Student: The target is a DUF2017 domain-containing protein. What is its binding site like?

Tutor: It is a mostly helical surface, where nonpolar side chains lie beside several acidic ones, with loops at the edges. All the structures and binding effects we discuss are predictions, not measurements.

Student: Here is the target sequence: MTRFRKRRKTVVVSFAEHEADILANLLRNLVELLYDGLPPRTTESSDPFAALLDSDGPTAPPEDVVLQRLLPDAYKQDDMASAEFRRFTERGLREGKVTDAKRVLSALEESGADEIALEPGEQLSWLRALNDLRLAIGTRLDIKDEDDYTTWESLADDDPRRLTYDLYDWLGYLQSALLHNMR

And here is the starting minibinder, of 66 residues: PSKFELWERRWVKRYQKDLLRFMRRYGKDNPDMQEMIKIVERGEPEGIIKVFFKLLATYLQPYFLN

This is the structural model for those sequences.
């Protein structure tokens, strides 16, 4: 089982066989999902005001319910305000989540699933990426909140979604164990 | 025992049941799954954990987000 331990300001994680591979593949799928329907940037400027003026961001809510959960709509009752909010913020939110996911992926791919030392900024990226994975998988499982077992209780004994729920719980373990070691 | 050791014990017992139910239903003609059934039936936590993640990596991984 994956183990976390604190070492001064770093957190060290060790994965058992296949655990790192599963996490890496989930994160690759998350990155692919976050890029779905997102046009490429038309500018490469490092000017902070150029990013605010980029008009290529999406204006309509995403079709996939998982993306809707990951990318909240702050103005649900006002379609014009919601469209304006998405135009200026949604691309940034998607890119921030991709940055976090790719930071975790890079660590997993470099270590070969041995020990990985996480500096404080990496710890936050890992925590946010784990949260996004749980939200994505939980949405696919129709889990409404942390204590919702109704989907699991209704599954047949041999339903493959039981294994998906077991994976969802494992991601919850990772998140709780990381938090415990961050103080 | 720590909170995480207690969680691991509970998780392992549930995974053993879920793995056996799945592999017996869907792995009747799959020699790799028949071998994994034997490992999981022994009840050793390390074996159960390894089989769970091997099964997910090999047969179920694309299923979770799509």
């Amino acid at each position: 089982m994956t183990r976390f331990r604190k070492r001064r300001k770093t957190v060290v994680v060790s994965f058992a066989e296949h655990e790192a591979d599963i996490l890496a593949n989930l994160l690759r799928n998350l990155v692919e999902l976050l890029y779905d329907g997102l046009p490429p940037r038309t500018t490469e400027s490092s000017d902070p005001f150029a990013a605010l003026l980029d008009s290529d961001g999406p204006t309509a809510p995403p079709e996939d319910v998982v993306l809707q959960r990951l990318l909240p709509d702050a103005y649900k009752q006002d379609d014009m305000a919601s469209a304006e909010f998405r135009r200026f913020t949604e691309r940034g939110l998607r890119e921030g989540k991709v940055t976090d996911a790719k930071r975790v992926l890079s660590a997993l791919e470099e270590s070969g699933a041995d020990e990985i030392a996480l500096e404080p900024g990496e710890q936050l990226s890992w925590l946010r990426a784990l949260n996004d994975l749980r939200l994505a998988i939980g949405t696919r499982l129709d889990i409404k909140d942390e204590d919702d077992y109704t989907t699991w209780e209704s599954l047949a004994d041999d339903d493959p979604r039981r294994l998906t729920y077991d994976l969802y719980d494992w991601l919850g373990y990772l998140q709780s164990a990381l938090l415990h070691n961050m103080r | 025992p720590s909170k995480f050791e207690l969680w691991e014990r509970r998780w392992v017992k549930r995974y053993q049941k879920d793995l056996l139910r799945f592999m017996r239903r869907y792995g009747k003609d799959n020699p790799d799954m028949q071998e994994m059934i034997k490992i999981v039936e022994r009840g050793e936590p390390e074996g159960i954990i390894k089989v769970f993640f091997k099964l997910l990596a090999t047969y179920l991984q694309p299923y979770f987000l799509n």

The first design combines D18→L and R21→Y in the binder's first helix. What happens?

Tutor: Computed binding goes down. Binder D18 forms a salt bridge with target R162, though it also lies near the like-charged D166. Binder R21 rests against the target's loop residues D157 and D158. The variant has no reliable pose, so losing the salt bridge is only a possible cause, and neither change can be blamed alone. The start remains our working design.

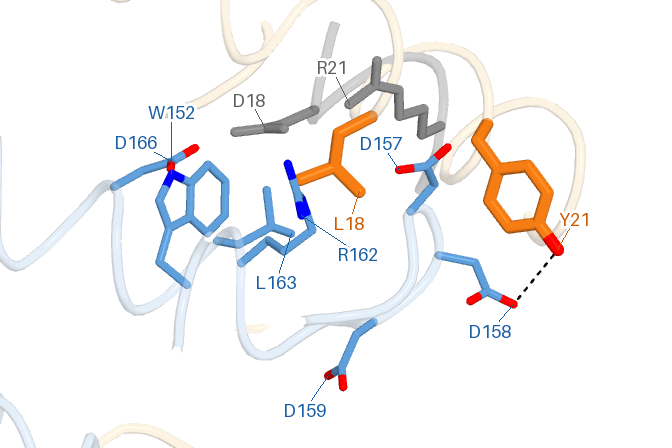
Binder changes D18→L and R21→Y, with old side chains in gray, new ones in orange, and target residues including D157, D158, R162 and D166 in blue. Dashes in these pictures mark polar contacts in a single prediction; the text goes by what most predictions agree on, which may be fewer bonds.

Student: What about A57→L, in the binder's third helix?

Tutor: Computed binding goes up sharply. Alanine touches only target I22, whereas leucine reaches both I22 and D21. The longer nonpolar side chain probably fills space that a methyl group leaves open. A salt bridge from binder E8 to target R3 disappears, but this still becomes the working design.

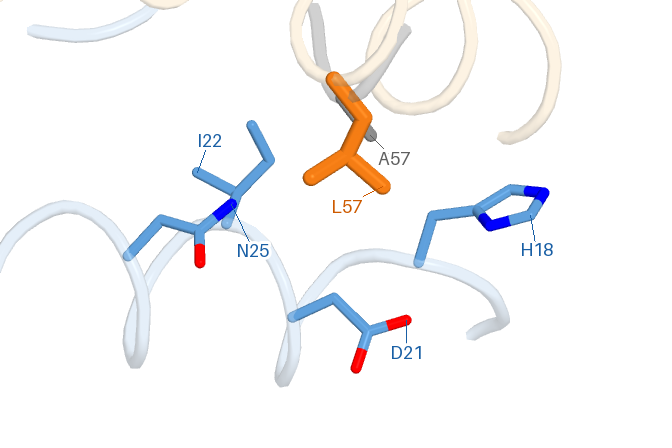
A57→L beside target H18, D21, I22 and N25.

Student: And F52→W, in the same helix?

Tutor: That sends computed binding far down. Binder F52 lies against target L163 and D166, and with tryptophan the binder cannot be placed with confidence. The larger double ring may not fit the space that phenylalanine occupies. F52 stays.

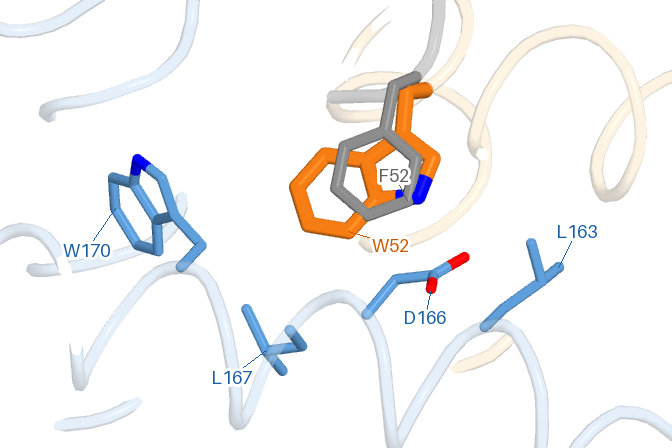
F52→W with target L163, D166, L167 and W170.

Student: How does R21→K fare?

Tutor: Computed binding is about level, so arginine stays. Lysine keeps the contacts with target D157 and D158, plausibly because it is also long and positive. The close approach to the target's like-charged R162 goes away, and binder E8 regains its bridge to target R3, with no clear net benefit.

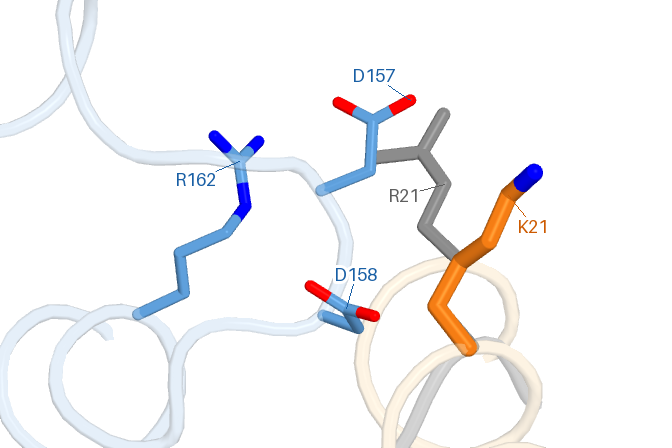
R21→K near target D157, D158 and R162.

Student: What does W7→K do in the first helix?

Tutor: It leaves computed binding essentially unchanged. The tryptophan lies against target M1, D169 and Y173, while lysine finds no lasting partner. The contacts don't explain why losing so large a ring costs so little. The working design keeps W7.

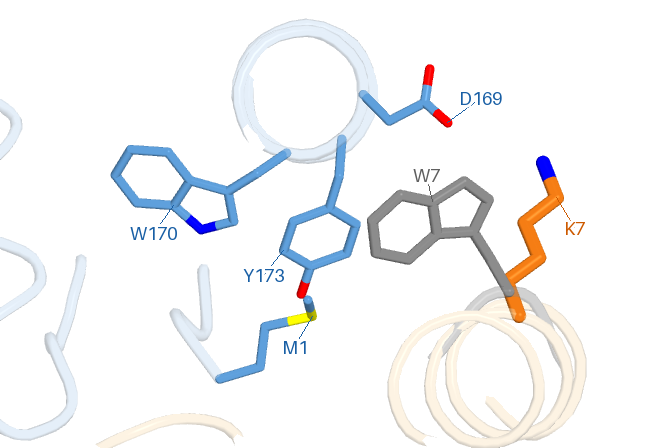
W7→K with target M1, D169, W170 and Y173.

Student: Suppose W11→V and F52→V come together.

Tutor: Computed binding goes down a long way, and the pair is dropped. Binder W11 covers target M1, D169 and W170, while binder F52 meets target L163 and D166. Short valines probably cannot span the gaps these rings fill, but there is no dependable pose to show it, and their effects can't be separated.

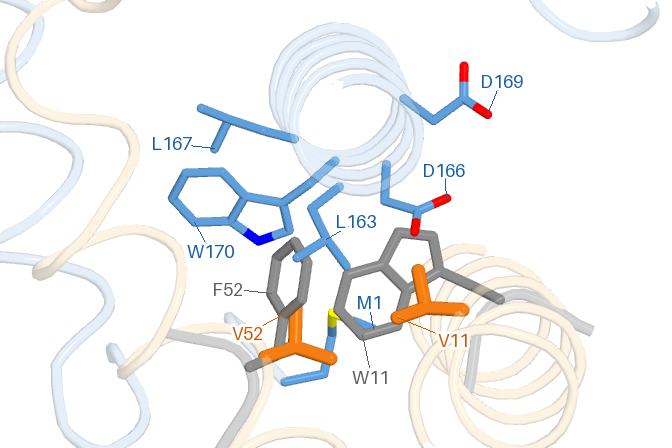
W11→V and F52→V, laid onto the earlier design's pose, with target M1, L163, D166 and W170.

Student: What about D18→I with F52→R?

Tutor: Down goes computed binding, again by a lot, and neither is kept. In the working design, binder D18 sits near target D166, so isoleucine might ease a repulsion. Arginine, however, puts a charge where the binder's phenyl ring meets the target's nonpolar L163. That is a plausible cost, though the variant's placement is too uncertain to confirm it.

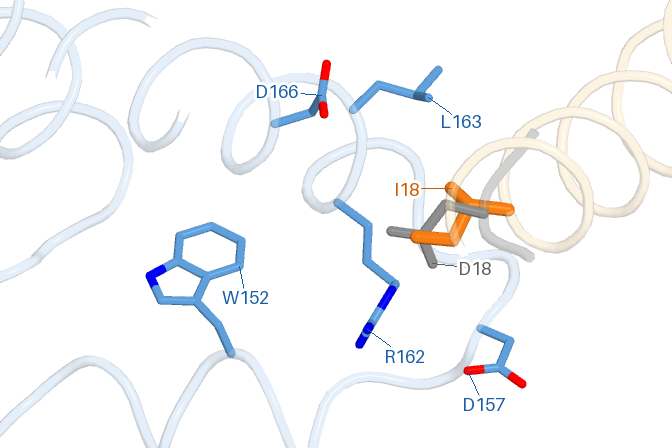
D18→I near target R162, L163 and D166.

Student: And R14→L with F52→R?

Tutor: Computed binding goes down steeply here too. Binder R14 forms salt bridges with target D166 and D169, which leucine cannot make, and no trustworthy pose emerges. This design shares F52→R with the previous one, which casts suspicion on that change without isolating it. The working design stands.

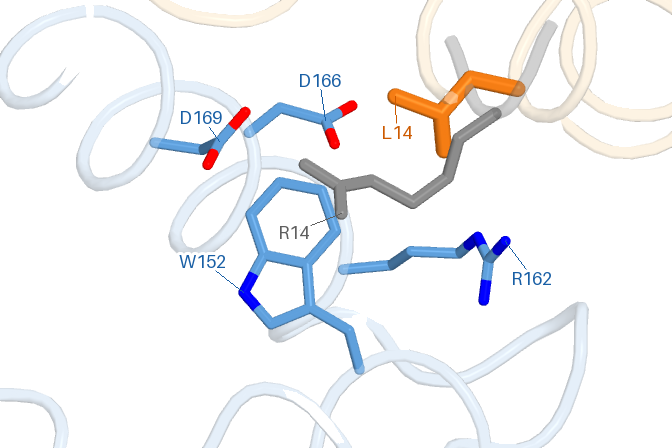
R14→L with target W152, R162, D166 and D169.

Student: What comes of K50→Q, in the third helix?

Tutor: Computed binding holds steady. The lysine's salt bridge to target E17 gives way to a hydrogen bond from glutamine to the same residue. A neutral polar partner seems to serve about as well as a charged one, and K50 is retained.

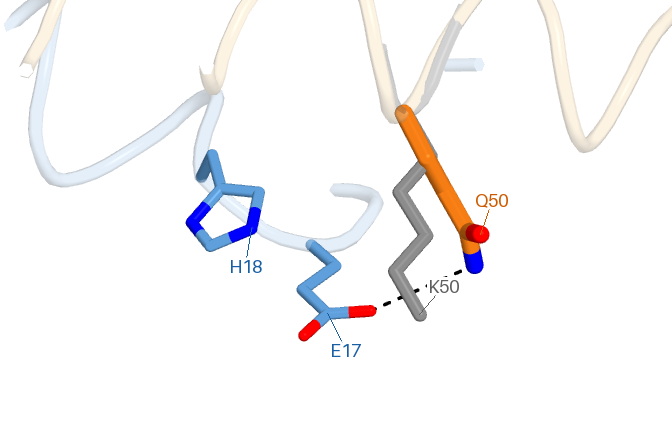
K50→Q beside target E17 and H18.

Student: How about F52→P by itself?

Tutor: It drives computed binding far down and is set aside. Proline keeps no stable hold on the target, so the contacts with L163 and D166 vanish. Binder I49, K50 and F53 also lose their packing against target M1, E17 and H18, respectively. Proline lacks the backbone NH that a helix uses for hydrogen bonding, so it may distort this stretch as well as removing the ring.

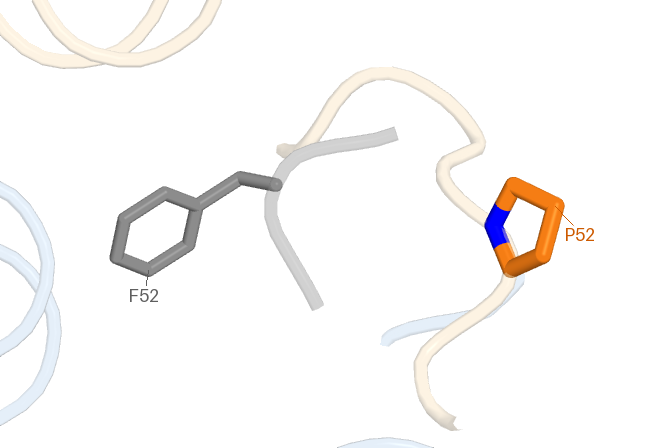
F52→P, with the old binder laid onto the new pose.

Student: And K54→S, a little farther along?

Tutor: With serine, computed binding goes down. Binder K54 leans on target H18, which serine hardly reaches. Lysine has a long hydrocarbon stem beneath its charge, and that reach is probably what helps here. K54 stays.

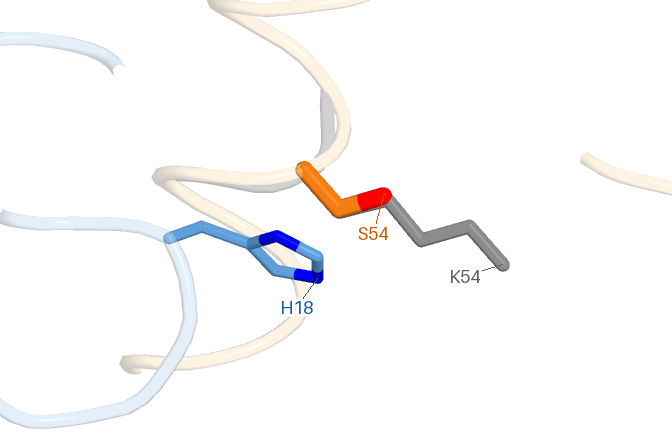
K54→S beside target H18.

Student: What if R14→Y in the first helix accompanies L60→Y in the third?

Tutor: There is little difference in computed binding. Binder position 14 loses its salt bridges to target D166 and D169 and gains no steady replacement. At binder position 60, tyrosine keeps leucine's contact with target L163, adds P160, and hydrogen bonds to T164 and the P160 backbone. Meanwhile binder F52 slips off target L163. Gains and losses may cancel, and neither change is carried forward.

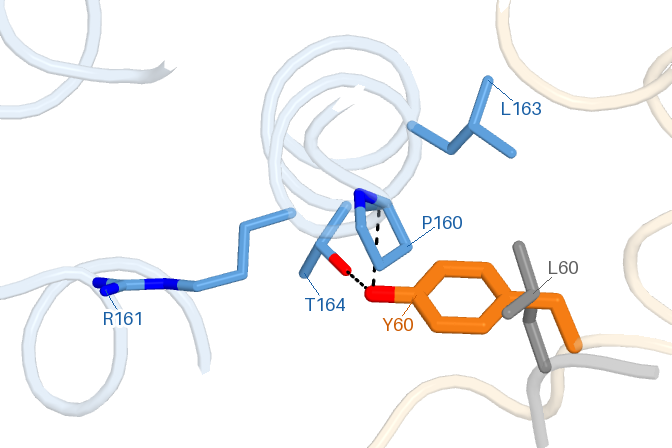
L60→Y among target P160, R161, L163 and T164.

Student: How do F4→M and F52→V do together?

Tutor: They take computed binding down heavily, with no credible pose, and both are discarded. Binder F4 nestles against Y173, S176, A177 and H180 on a target helix. Flexible methionine might cover that patch less well, but the loss of the binder's F52 ring could account for the result on its own.

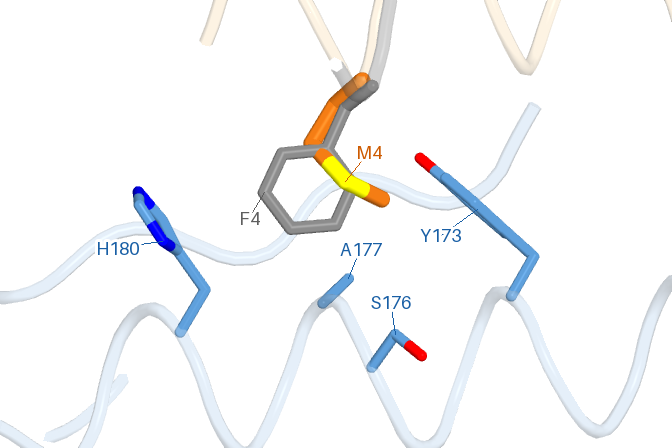
F4→M with target Y173, S176, A177 and H180.

Student: What does R21→G give?

Tutor: Computed binding goes up. Glycine only grazes target D157 and D158, while binder L19 now settles against target L163. Removing a long side chain may let the helix sit more favorably. Relief of repulsion from target R162 is an incomplete explanation: lysine also avoids that approach without a gain, and binder K17 now comes near R162 instead. G21 joins L57 in the working design.

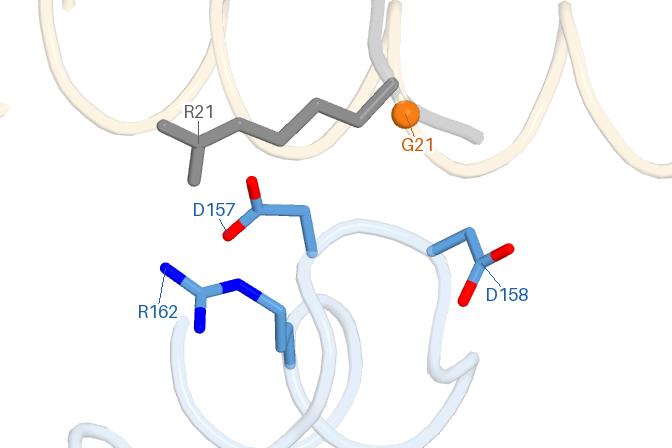
R21→G near target D157, D158 and R162.

Student: And E8→T, early in the first helix?

Tutor: Computed binding hardly moves. In this working design, binder E8 just brushes target M1, and threonine makes no persistent contact, so there seems to be little to lose. E8 remains.

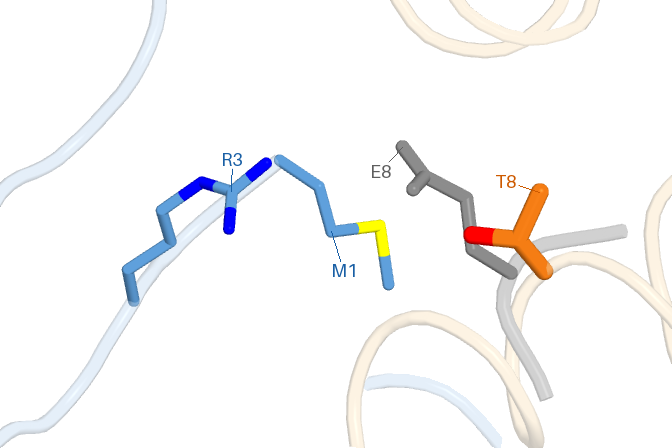
E8→T with target M1 and R3.

Student: What about Y15→V with F22→Y, both in that helix?

Tutor: Together they send computed binding up. Binder V15 still touches target D166 but gives up tyrosine's hydrogen bond to its backbone, which binder W11 now makes. Binder Y22 keeps an aromatic ring against target P160 and L163. Binder W7 gains a hydrogen bond to target D169, and binder Y26 meets target D158, while binder L56 and Q61 lose packing against target I22 and N25, respectively.

The smaller valine may give the tryptophans room to settle, but neither change can take the credit alone. Both enter the working design.

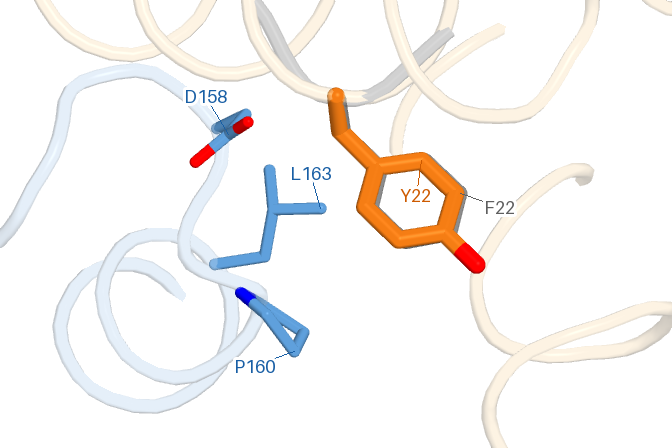
F22→Y beside target D158, P160 and L163.

Student: How does L65→M do, in the loop at the binder's end?

Tutor: Computed binding stays much the same. Like leucine, methionine lies against target N29, L30 and A136 and keeps a backbone hydrogen bond to target R140, so either nonpolar side chain appears to suit. Binder W7 loses its hydrogen bond to target D169, and binder W11 its packing there, at no clear cost. L65 is kept.

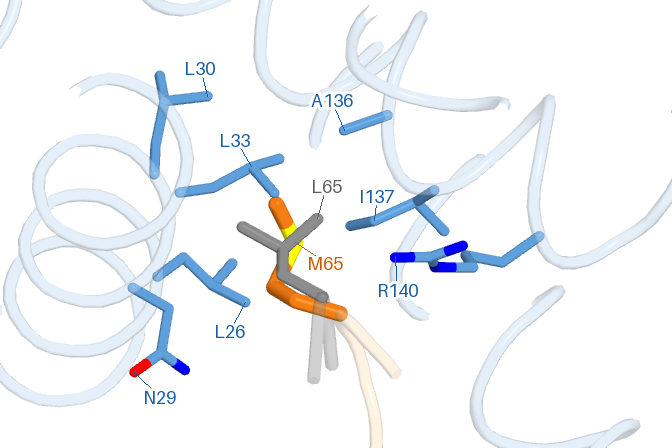
L65→M among target N29, L30, A136 and R140.

Student: Which design ranks best overall?

Tutor: The one carrying A57→L, R21→G, Y15→V and F22→Y. Its computed binding is far above the start's, and its interface is predicted with confidence.

Its sequence is: PSKFELWERRWVKRVQKDLLGYMRRYGKDNPDMQEMIKIVERGEPEGIIKVFFKLLLTYLQPYFLN

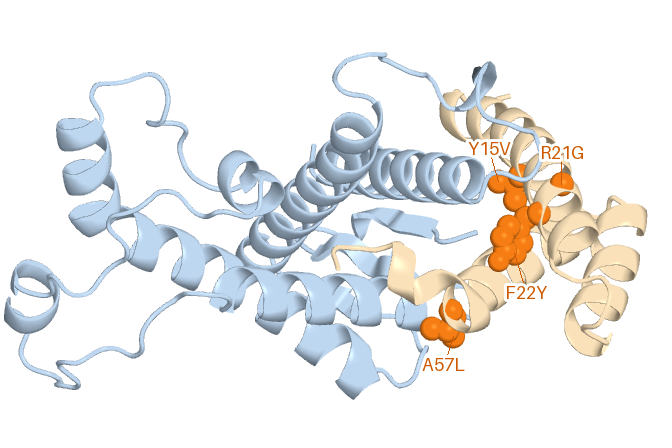
The whole final complex, with the target in pale blue, the binder in pale orange, and side chains that differ from the start as orange spheres.

Student: So what does this target want from a binder?

Tutor: The predictions favor a broad nonpolar face built from two helices. On the third, they favor phenylalanine at binder position 52, against target L163, D166 and L167, and leucine at 57, against target D21 and I22. Binder F53, L56, L60, F64 and L65 extend that face, and the first helix adds the rings of F4 and W11, though most of these are supported by contacts rather than isolated changes. The predictions also favor glycine at binder position 21, and valine at 15 paired with tyrosine at 22.

Around that face, they favor a long side chain at binder position 54 to reach target H18, and accept lysine or glutamine at 50, opposite target E17. Binder R14 pairs with target D166 and D169, and binder D18 with target R162, although the worth of each bridge alone is unclear. Binder positions 7, 8 and 65 show some tolerance.

Avoid shortening binder K54 to serine or combining D18→L with R21→Y. Above all, avoid replacing binder F52: computed binding goes far down in every design that does, whether the substitute is larger, smaller, charged or helix-breaking.